# Shaping a nanobody against a lipocalin-family protein

This site posed a problem of mixed chemistry: a helix and neighbouring strands carried hydrophobic side chains right beside charged ones, and covering the first kind risks cutting the second off from water. The target was a lipocalin/cytosolic fatty-acid binding domain-containing protein from leotiomyceta. All structures and binding changes here were predicted by computation, not observed.

Target sequence: MRPFSVVSLLVATTAAKKAIPSLWDSQCFYPQGDPGFELDSYLGRWYQVAGTIAPFTADCKCIFAEYELNDNGTVQVNNTCQAGNKPVSILGTATPADPEYGPAGVFRVQFPRGGPPDCPGPNYIVQDYSVEFALVQSNNFTTLFILSRQQHPEEKLIDVLRDSAVTIRGLSTVL

Starting nanobody: QVQLVESGGGLVQPGRSLRLSCAASGYTSSFLLMAWYRQAPGKQRELVASIGLGGRTLYADSVKGRFTISRDNGKNTVYLQMNSLKPEDTAVYYCNVFVKDYWGQGTQVTVSS

Here is the predicted structure of the unmutated complex.
Amino acid sequence: MRPFSVVSLLVATTAAKKAIPSLWDSQCFYPQGDPGFELDSYLGRWYQVAGTIAPFTADCKCIFAEYELNDNGTVQVNNTCQAGNKPVSILGTATPADPEYGPAGVFRVQFPRGGPPDCPGPNYIVQDYSVEFALVQSNNFTTLFILSRQQHPEEKLIDVLRDSAVTIRGLSTVL
Amino acid sequence: QVQLVESGGGLVQPGRSLRLSCAASGYTSSFLLMAWYRQAPGKQRELVASIGLGGRTLYADSVKGRFTISRDNGKNTVYLQMNSLKPEDTAVYYCNVFVKDYWGQGTQVTVSS
């Protein structure tokens, strides 16, 4: 009778899982930022084209965000969303996070009337981006967005990206 | 440094099969989407197939039913099984990853008697 760890070892070696890397600061988990992030290339307008449920199912559906550099080194965040039949703009500020949280591209975004932060670190982490698309996740992996420079990318591509976003968030929450 | 290396191209007769592979190195996370494109001489590069991290696929109409894309997330590798090859499938096949938009150098597929 040899129910032994060989079967468990084989499962363990084949189950070397491809988890999303994260940082733990004793209170919260944070997605790992893109080490190649360059702020100048990220500024301007981004459209939210896919993501987890909150921004696309709330009463104020986000249409786009505009990012501009402030004189003091912070980033102005101008989120425009659709509330019923009228657009609404909400201004906030993105402050670069402490370097211990990763490379450039990790920010704390604050809006007026925002509640106290749940976590000591960043809430806006650019995990990956190109000239056309960006993948952004929050602390504790509670939200994930796919942003686009185009408002209406090809629908078949968006379908694949939406499915991948759900998969990434599921992998992140398994931590 | 992310590098994409394609392999498995070659010269084959019509009706035969090839299997392309593309291995990504220098990247520790899974890619959101991995894809195969092709470019025939004098033509624009076109999408052949793509596969998302969750396994959802998209195929060009010209290859549906003949080609199958798959990926191994543990190895950061994407495959293209090409069956029932036709002369019009002759092209350089490129591996692409997304969002970062890295491209391989390409592998030649030639289908000819």
């Amino acid at each position: 009778m040899r129910p032994f760890s060989v079967v468990s070892l084989l499962v363990a070696t084949t189950a070397a899982k491809k988890a999303i890397p994260s940082l733990w600061d004793s209170q919260c988990f944070y997605p790992q930022g893109d080490p190649g992030f360059e702020l100048d290339s990220y500024l301007g307008r981004w459209y939210q084209v896919a993501g987890t449920i909150a921004p696309f199912t709330a009463d104020c559906k986000c249409i786009f965000a505009e990012y501009e550099l402030n004189d003091n080194g912070t980033v102005q965040v101008n989120n425009t969303c659709q509330a019923g039949n009228k657009p609404v703009s909400i201004l906030g500020t993105a402050t670069p996070a402490d370097p211990e949280y990763g490379p450039a591209g990790v920010f704390r975004v604050q809006f007026p009337r925002g509640g106290p932060p749940d976590c000591p670190g960043p809430n806006y982490i650019v995990q990956d981006y190109s000239v056309e698309f960006a993948l952004v996740q929050s602390n504790n992996f509670t939200t994930l967005f796919i942003l686009s420079r185009q408002q209406h990318p090809e629908e078949k591509l968006i379908d694949v990206l939406r499915d991948s976003a759900v998969t990434i968030r599921g992998l992140s929450t398994v931590l | 440094q992310v590098q994409l290396v394609e392999s498995g191209g070659g010269l084959v007769q019509p009706g035969r099969s090839l299997r392309l592979s593309c291995a990504a190195s220098g990247y520790t996370s899974s890619f959101l989407l991995m894809a195969w494109y092709r470019q025939a001489p004098g033509k624009q590069r076109e999408l052949v197939a793509s596969i998302g991290l969750g396994g959802r696929t998209l195929y060009a109409d010209s290859v549906k039913g003949r080609f199958t894309i798959s990926r191994d997330n543990g190895k950061n590798t994407v495959y293209l099984q090409m069956n029932s090859l036709k002369p019009e499938d002759t092209a350089v096949y490129y591996c692409n990853v997304f969002v970062k938009d890295y491209w391989g150098q390409g592998t030649q597929v030639t289908v000819s008697s």

Numbering runs sequentially along each chain and follows no antibody scheme. At the start, the binder's CDR2 lay along the target helix spanning K156 to I168, CDR3 met the strands around D128 and F133, and CDR1 touched both. Each round altered the template, meaning the best design so far.

## 1. S29Y + L32I

The binder with S29Y + L32I was expected to bind less avidly than the template. Binder S29 had grazed target K18 and P21, while L32 rested against L161, S164 and I168. The variant could not be placed reliably, and neither change could be blamed alone.

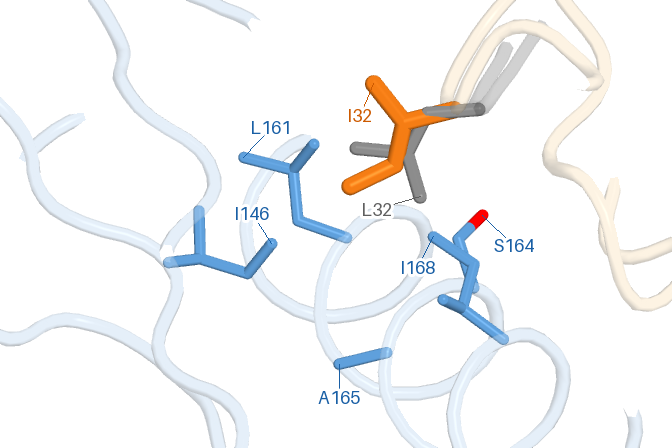
L32I is shown near target L161, S164 and I168, with the old side chain gray, the new one orange and target residues blue. Dashes in these pictures mark polar contacts in a single prediction; the text counts only contacts that most of the models share.

## 2. L32I + R56K

In the predictions, L32I + R56K appeared roughly neutral, so the template stayed. Binder I32 kept the backbone hydrogen bond to target S164 and traded contact with L161 for L135. K56 lay against target D159, V160 and D163 as arginine had. Both changes preserved the side chain's character, which probably explains the tolerance.

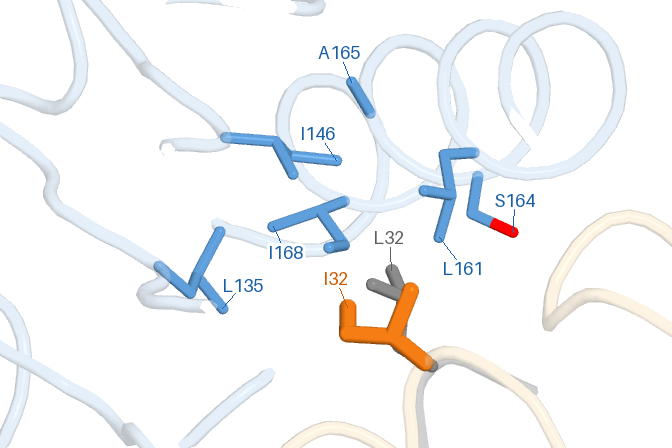
L32I is shown among target L135, L161, S164 and I168.

## 3. Y27L + S29L + G54R + L58I

Put simply, Y27L + S29L + G54R + L58I made the modelled binder stick less tightly. Y27L removed a side chain that had hydrogen-bonded to target D128, and G54R added bulk close to helix residues D163 and T167. Either could have hurt, but no dependable pose emerged.

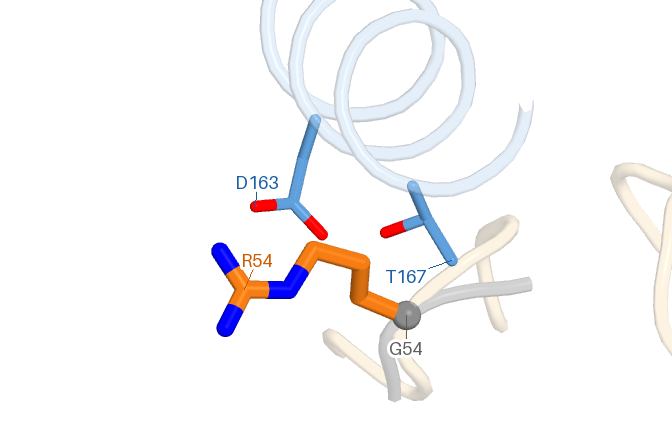
G54R is laid onto the template's pose beside target D163 and T167.

## 4. S29I

With S29I in place, the binder plausibly bound worse, by the model's estimate. Serine had only brushed target K18 and P21, so lost contacts did not explain the result, and the variant's position was uncertain. A branched hydrophobic group may be a poor neighbour for that lysine.

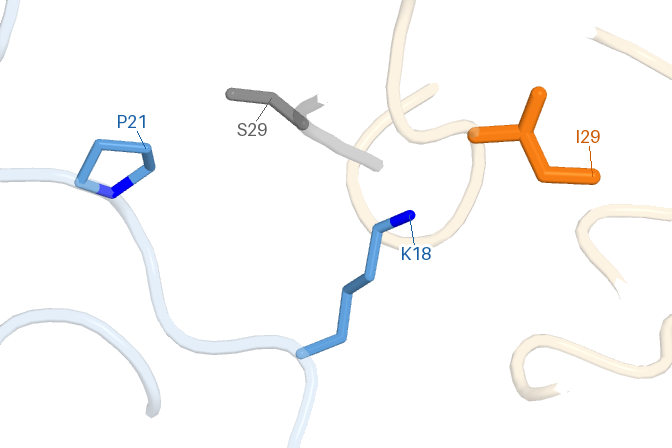
S29I is overlaid on the template's pose near target K18 and P21.

## 5. S29E + G52K + L53H + L58D

The binder with S29E + G52K + L53H + L58D was predicted to bind less avidly than the template. It had no trustworthy placement. Binder L53 had covered target T167, I168 and L171, a largely nonpolar patch that histidine may suit less well. A lysine replacing G52 may also have crowded target V160 and S164.

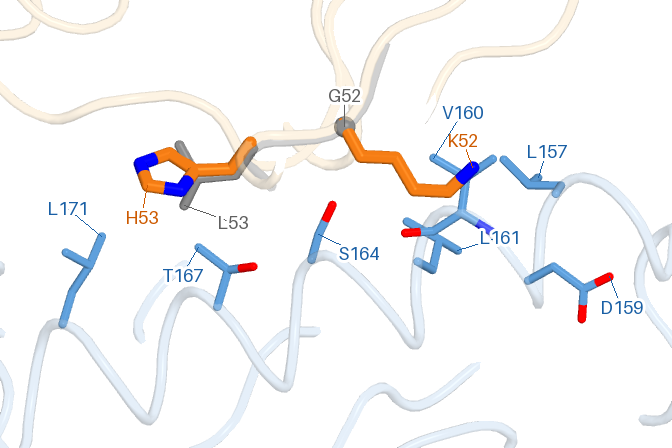
L53H and G52K are laid onto the template's pose near target V160, S164, T167 and L171.

## 6. Y27A + G52L + L53Y + L58W

As computed, Y27A + G52L + L53Y + L58W appeared to compromise binding. Alanine could not supply the hydrogen bond from binder Y27 to target D128, and the other changes all enlarged CDR2 side chains facing the helix. Crowding was a possible cause, though no clear pose was available to confirm it.

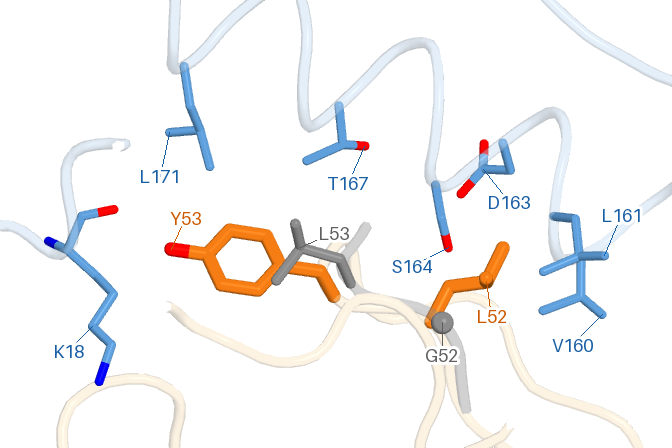
L53Y and G52L are overlaid on the template's pose beside target V160, D163, S164 and T167.

## 7. F98S + V99E

F98S + V99E made the binder stick more tightly in the model, and the pair entered the template. Binder F98 had leaned on target F133 and L161, whereas S98 hydrogen-bonded to D128. E99 still touched F133 but gave up valine's contacts with D128, Y129 and S130.

CDR1 also found new partners: binder Y27 left target D128 for D34 and P35, and T28 bonded to Q32. Binder L32 and L53 lost some helix packing. The new polar contacts may have outweighed those losses, although neither change was tested alone.

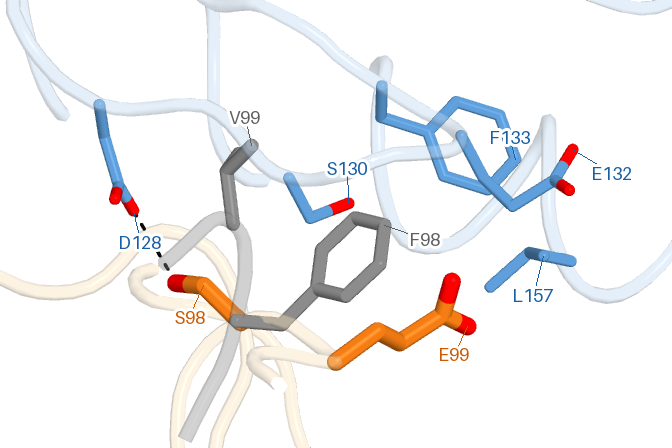
F98S and V99E are shown near target D128, S130 and F133, with the old binder laid onto the new pose.

## 8. G52A + R56L + S98F + E99I

With G52A + R56L + S98F + E99I in place, predicted binding was far worse. S98F removed the hydroxyl bonded to target D128, and R56L took a positive charge from beside D159 and D163. The variant lacked a credible pose, perhaps because it offered hydrocarbon to acidic groups.

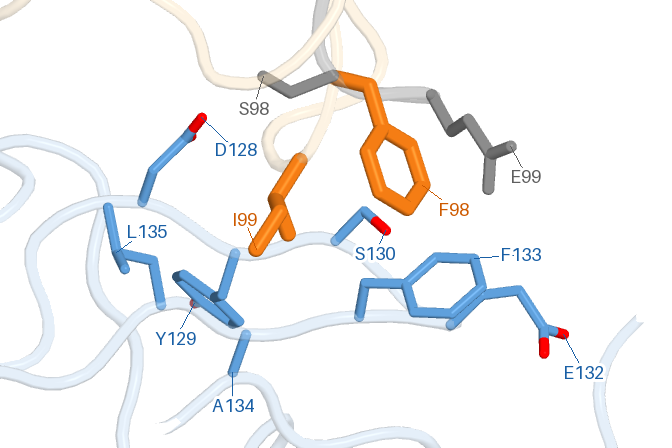
E99I and S98F are laid onto the template's pose near target D128, E132 and F133.

## 9. S29I + G52N + L58I + K100F

The binder with S29I + G52N + L58I + K100F was expected to bind far less avidly than the template. Binder K100 had formed salt bridges with target D34 and D128 and a hydrogen bond to the Y129 backbone. A phenyl ring can do none of this, making it a likely contributor, but the new contacts were unresolved.

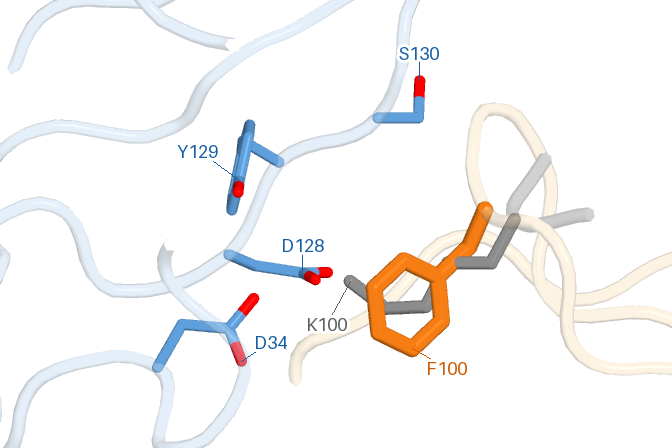
K100F is overlaid on the template's pose among target D34, D128, Y129 and S130.

## 10. L33F + R56N + E99T + K100R

By the calculations, L33F + R56N + E99T + K100R appeared to compromise binding severely. Binder L33 had fitted against target L157, V160 and L161, where a ring may be too large. Arginine kept the charge of K100 but altered its shape, while N56 dropped a charge near the helix's aspartates. Without a reliable structure, the cause stayed open.

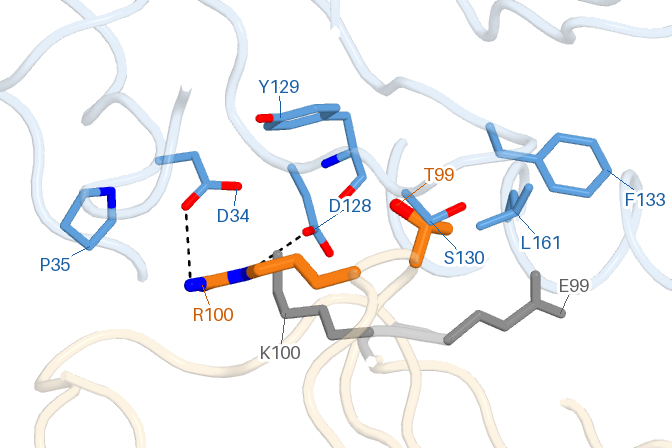
K100R and E99T are shown with target D34, D128, Y129 and F133.

## 11. T28K

Put simply, T28K made the modelled binder stick more tightly, and it was carried forward. Threonine had hydrogen-bonded to target Q32. Lysine instead formed salt bridges with D34 and D128 and bonded to the Q127 backbone. Its reach and positive charge probably suited this acidic cluster. Binder L32 also gained contact with target D128, and L53 regained T167.

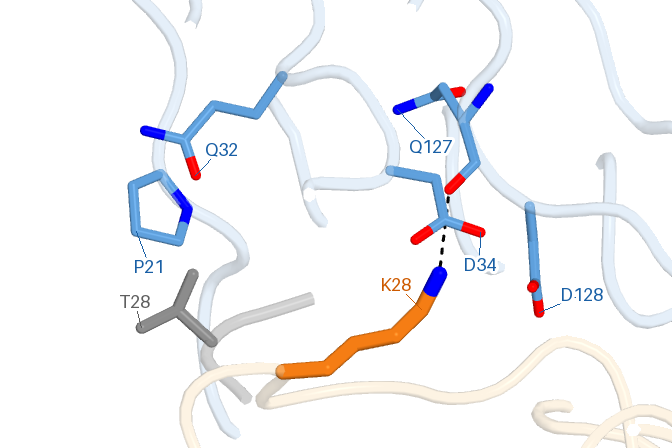
T28K is shown with target Q32, D34, Q127 and D128.

## 12. L32A + G52S

With L32A + G52S in place, the binder plausibly bound better, as modelled, and became the template. Binder A32 lost leucine's packing against target L161 and S164 but kept its backbone hydrogen bonds to D128 and S164. Where glycine had hardly reached the helix, S52 settled against target V160, D163 and S164 and hydrogen-bonded to D163. The added hydroxyl, the smaller residue at 32, or both may have helped.

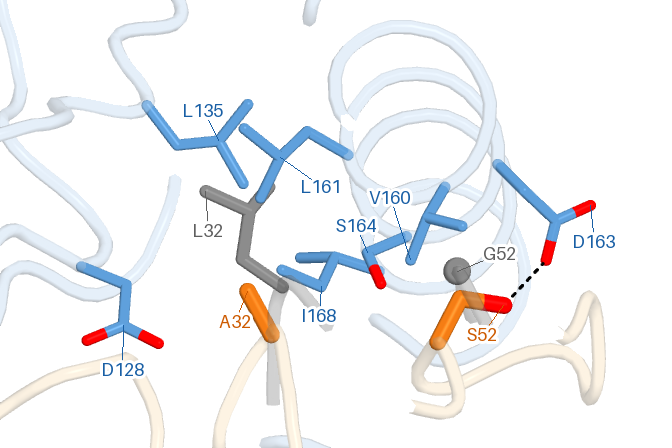
L32A and G52S are shown beside target D128, V160, D163 and S164.

## 13. S30M + L33K + R56N + E99G

The binder with S30M + L33K + R56N + E99G was predicted to bind far less avidly than the template, and it found no convincing pose. L33K put a charge where leucine had met target V160, a potentially costly place to shed water. E99G removed the side chain touching F133, and the other changes replaced residues facing I20 and the helix's aspartates.

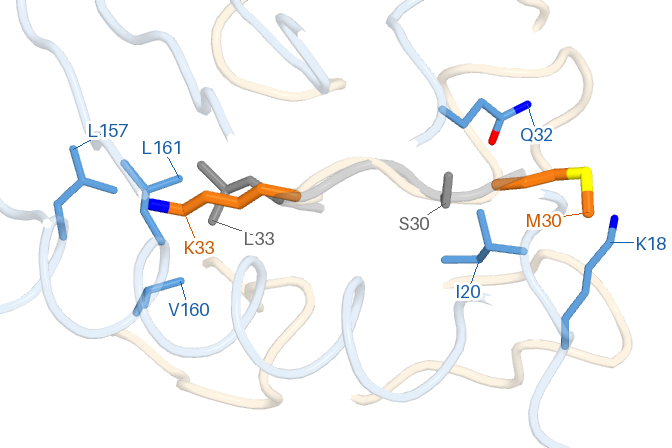
L33K and S30M are laid onto the template's pose near target I20, L157, V160 and L161.

## 14. L53D + G54S

In the predictions, L53D + G54S appeared to weaken binding greatly. Binder L53 had nestled against target S164, T167 and I168, while the G54 backbone bonded to D163. Aspartate may have sacrificed that packing and repelled D163, and serine may have restricted the turn. The variant's own contacts were uncertain.

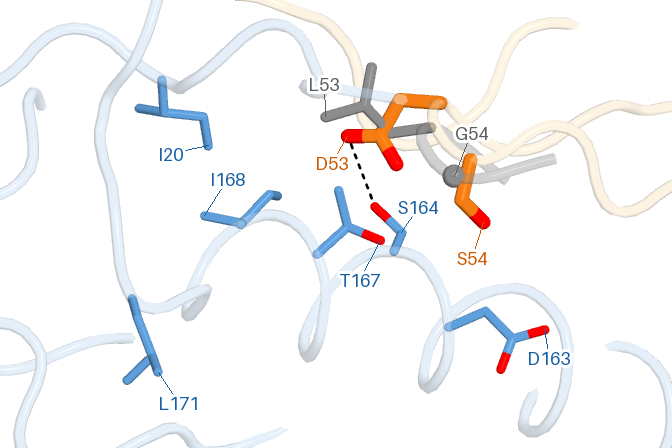
L53D and G54S are shown beside target D163, S164, T167 and I168.

## 15. S29D + S30N + F31Y + L58V

S29D + S30N + F31Y + L58V made the binder stick more tightly in the model, and all were kept. Binder D29 formed a salt bridge with target K18, which serine had only skimmed. N30 still met target I20, Y31 remained at the fringe of D128, and V58 still touched K156. Binder K28 added packing against D34, and S98 against F133. The salt bridge was the most evident explanation, though it was not isolated.

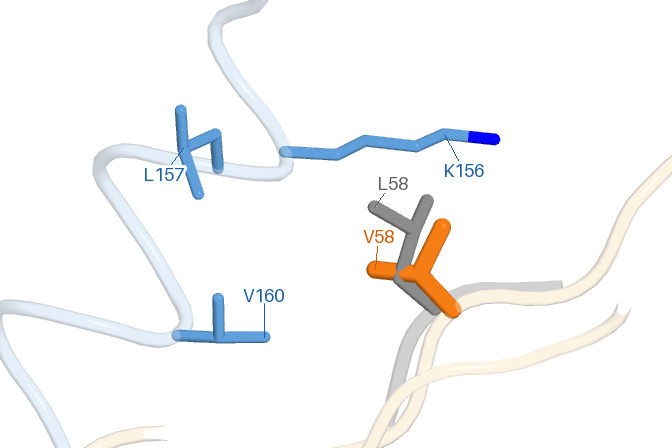
L58V is shown near target K156, L157 and V160.

## 16. S52A + S98G

With S52A + S98G in place, computed binding was far worse. Binder A52 still touched target V160 and D163 but lost the hydrogen bond, and G98 let go of D128 and F133. The binder shifted, and K100 lost its links to target D128 and Y129. New contacts, including a bond from the binder's G55 backbone to D163, did not compensate. One or both serines probably helped hold the pose.

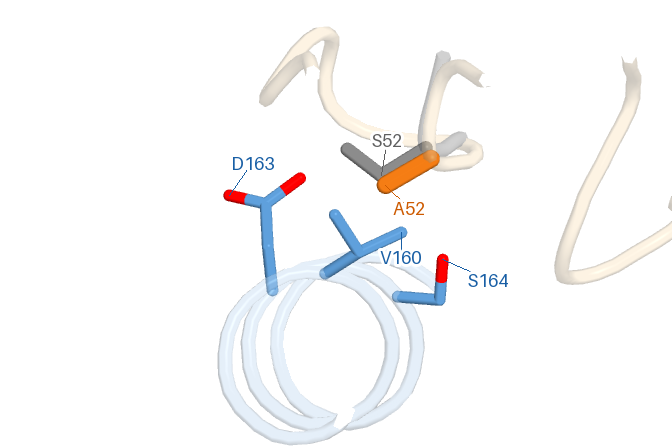
S52A is shown against target V160, D163 and S164.

## 17. K28T + N30S + R56K + S98F

The binder with K28T + N30S + R56K + S98F was expected to bind far less avidly than the template. It could not be positioned with confidence. Target D128 was deprived of both the salt bridge from binder K28 and the hydrogen bond from S98. That seemed a likelier cause than R56K, which had been tolerated in round 2.

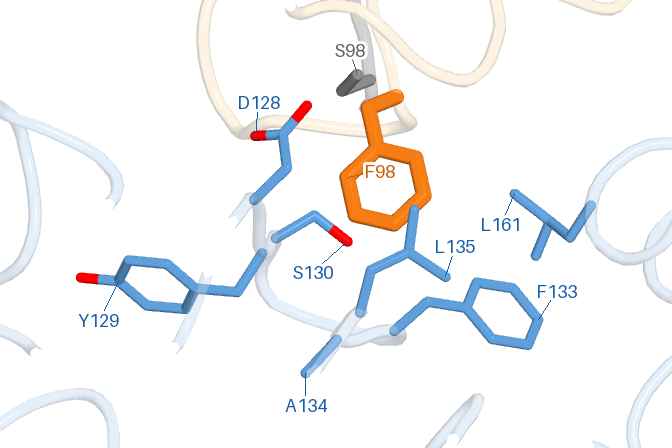
S98F is shown among target D128, F133, L135 and L161.

## The best design and what the target favored

The best design came from round 15 and was predicted to bind far better than the start. It carried T28K + S29D + S30N + F31Y + L32A + G52S + L58V + F98S + V99E, and its interface was modelled with confidence.

Final sequence: QVQLVESGGGLVQPGRSLRLSCAASGYKDNYALMAWYRQAPGKQRELVASISLGGRTVYADSVKGRFTISRDNGKNTVYLQMNSLKPEDTAVYYCNVSEKDYWGQGTQVTVSS

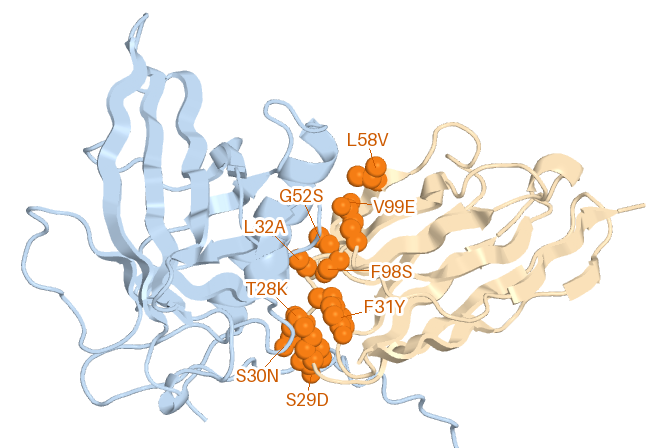
The whole final complex is shown with the target pale blue, the binder pale orange and side chains that differ from the start as orange spheres.

The predictions favored giving the target's charged groups suitable partners. Binder lysines at 28 and 100 served the acidic cluster of D34 and D128, and an aspartate at 29 paired with K18. Small hydroxyl side chains at 52 and 98 bonded to target D163 and D128, respectively. Along the helix, the favored binder kept aliphatic residues at 33, 53 and 58, glycine at 54 and a long positive side chain at 56. Alanine sufficed at 32, where the backbone made the hydrogen bonds.

The predictions argued against hydrophobic residues at binder position 29, bulk at 52 or 54, charge at 33 or 53, and removal of the partners of target D128 and D163. Apart from S29I, those warnings came from combined changes, so they are less certain for any one position.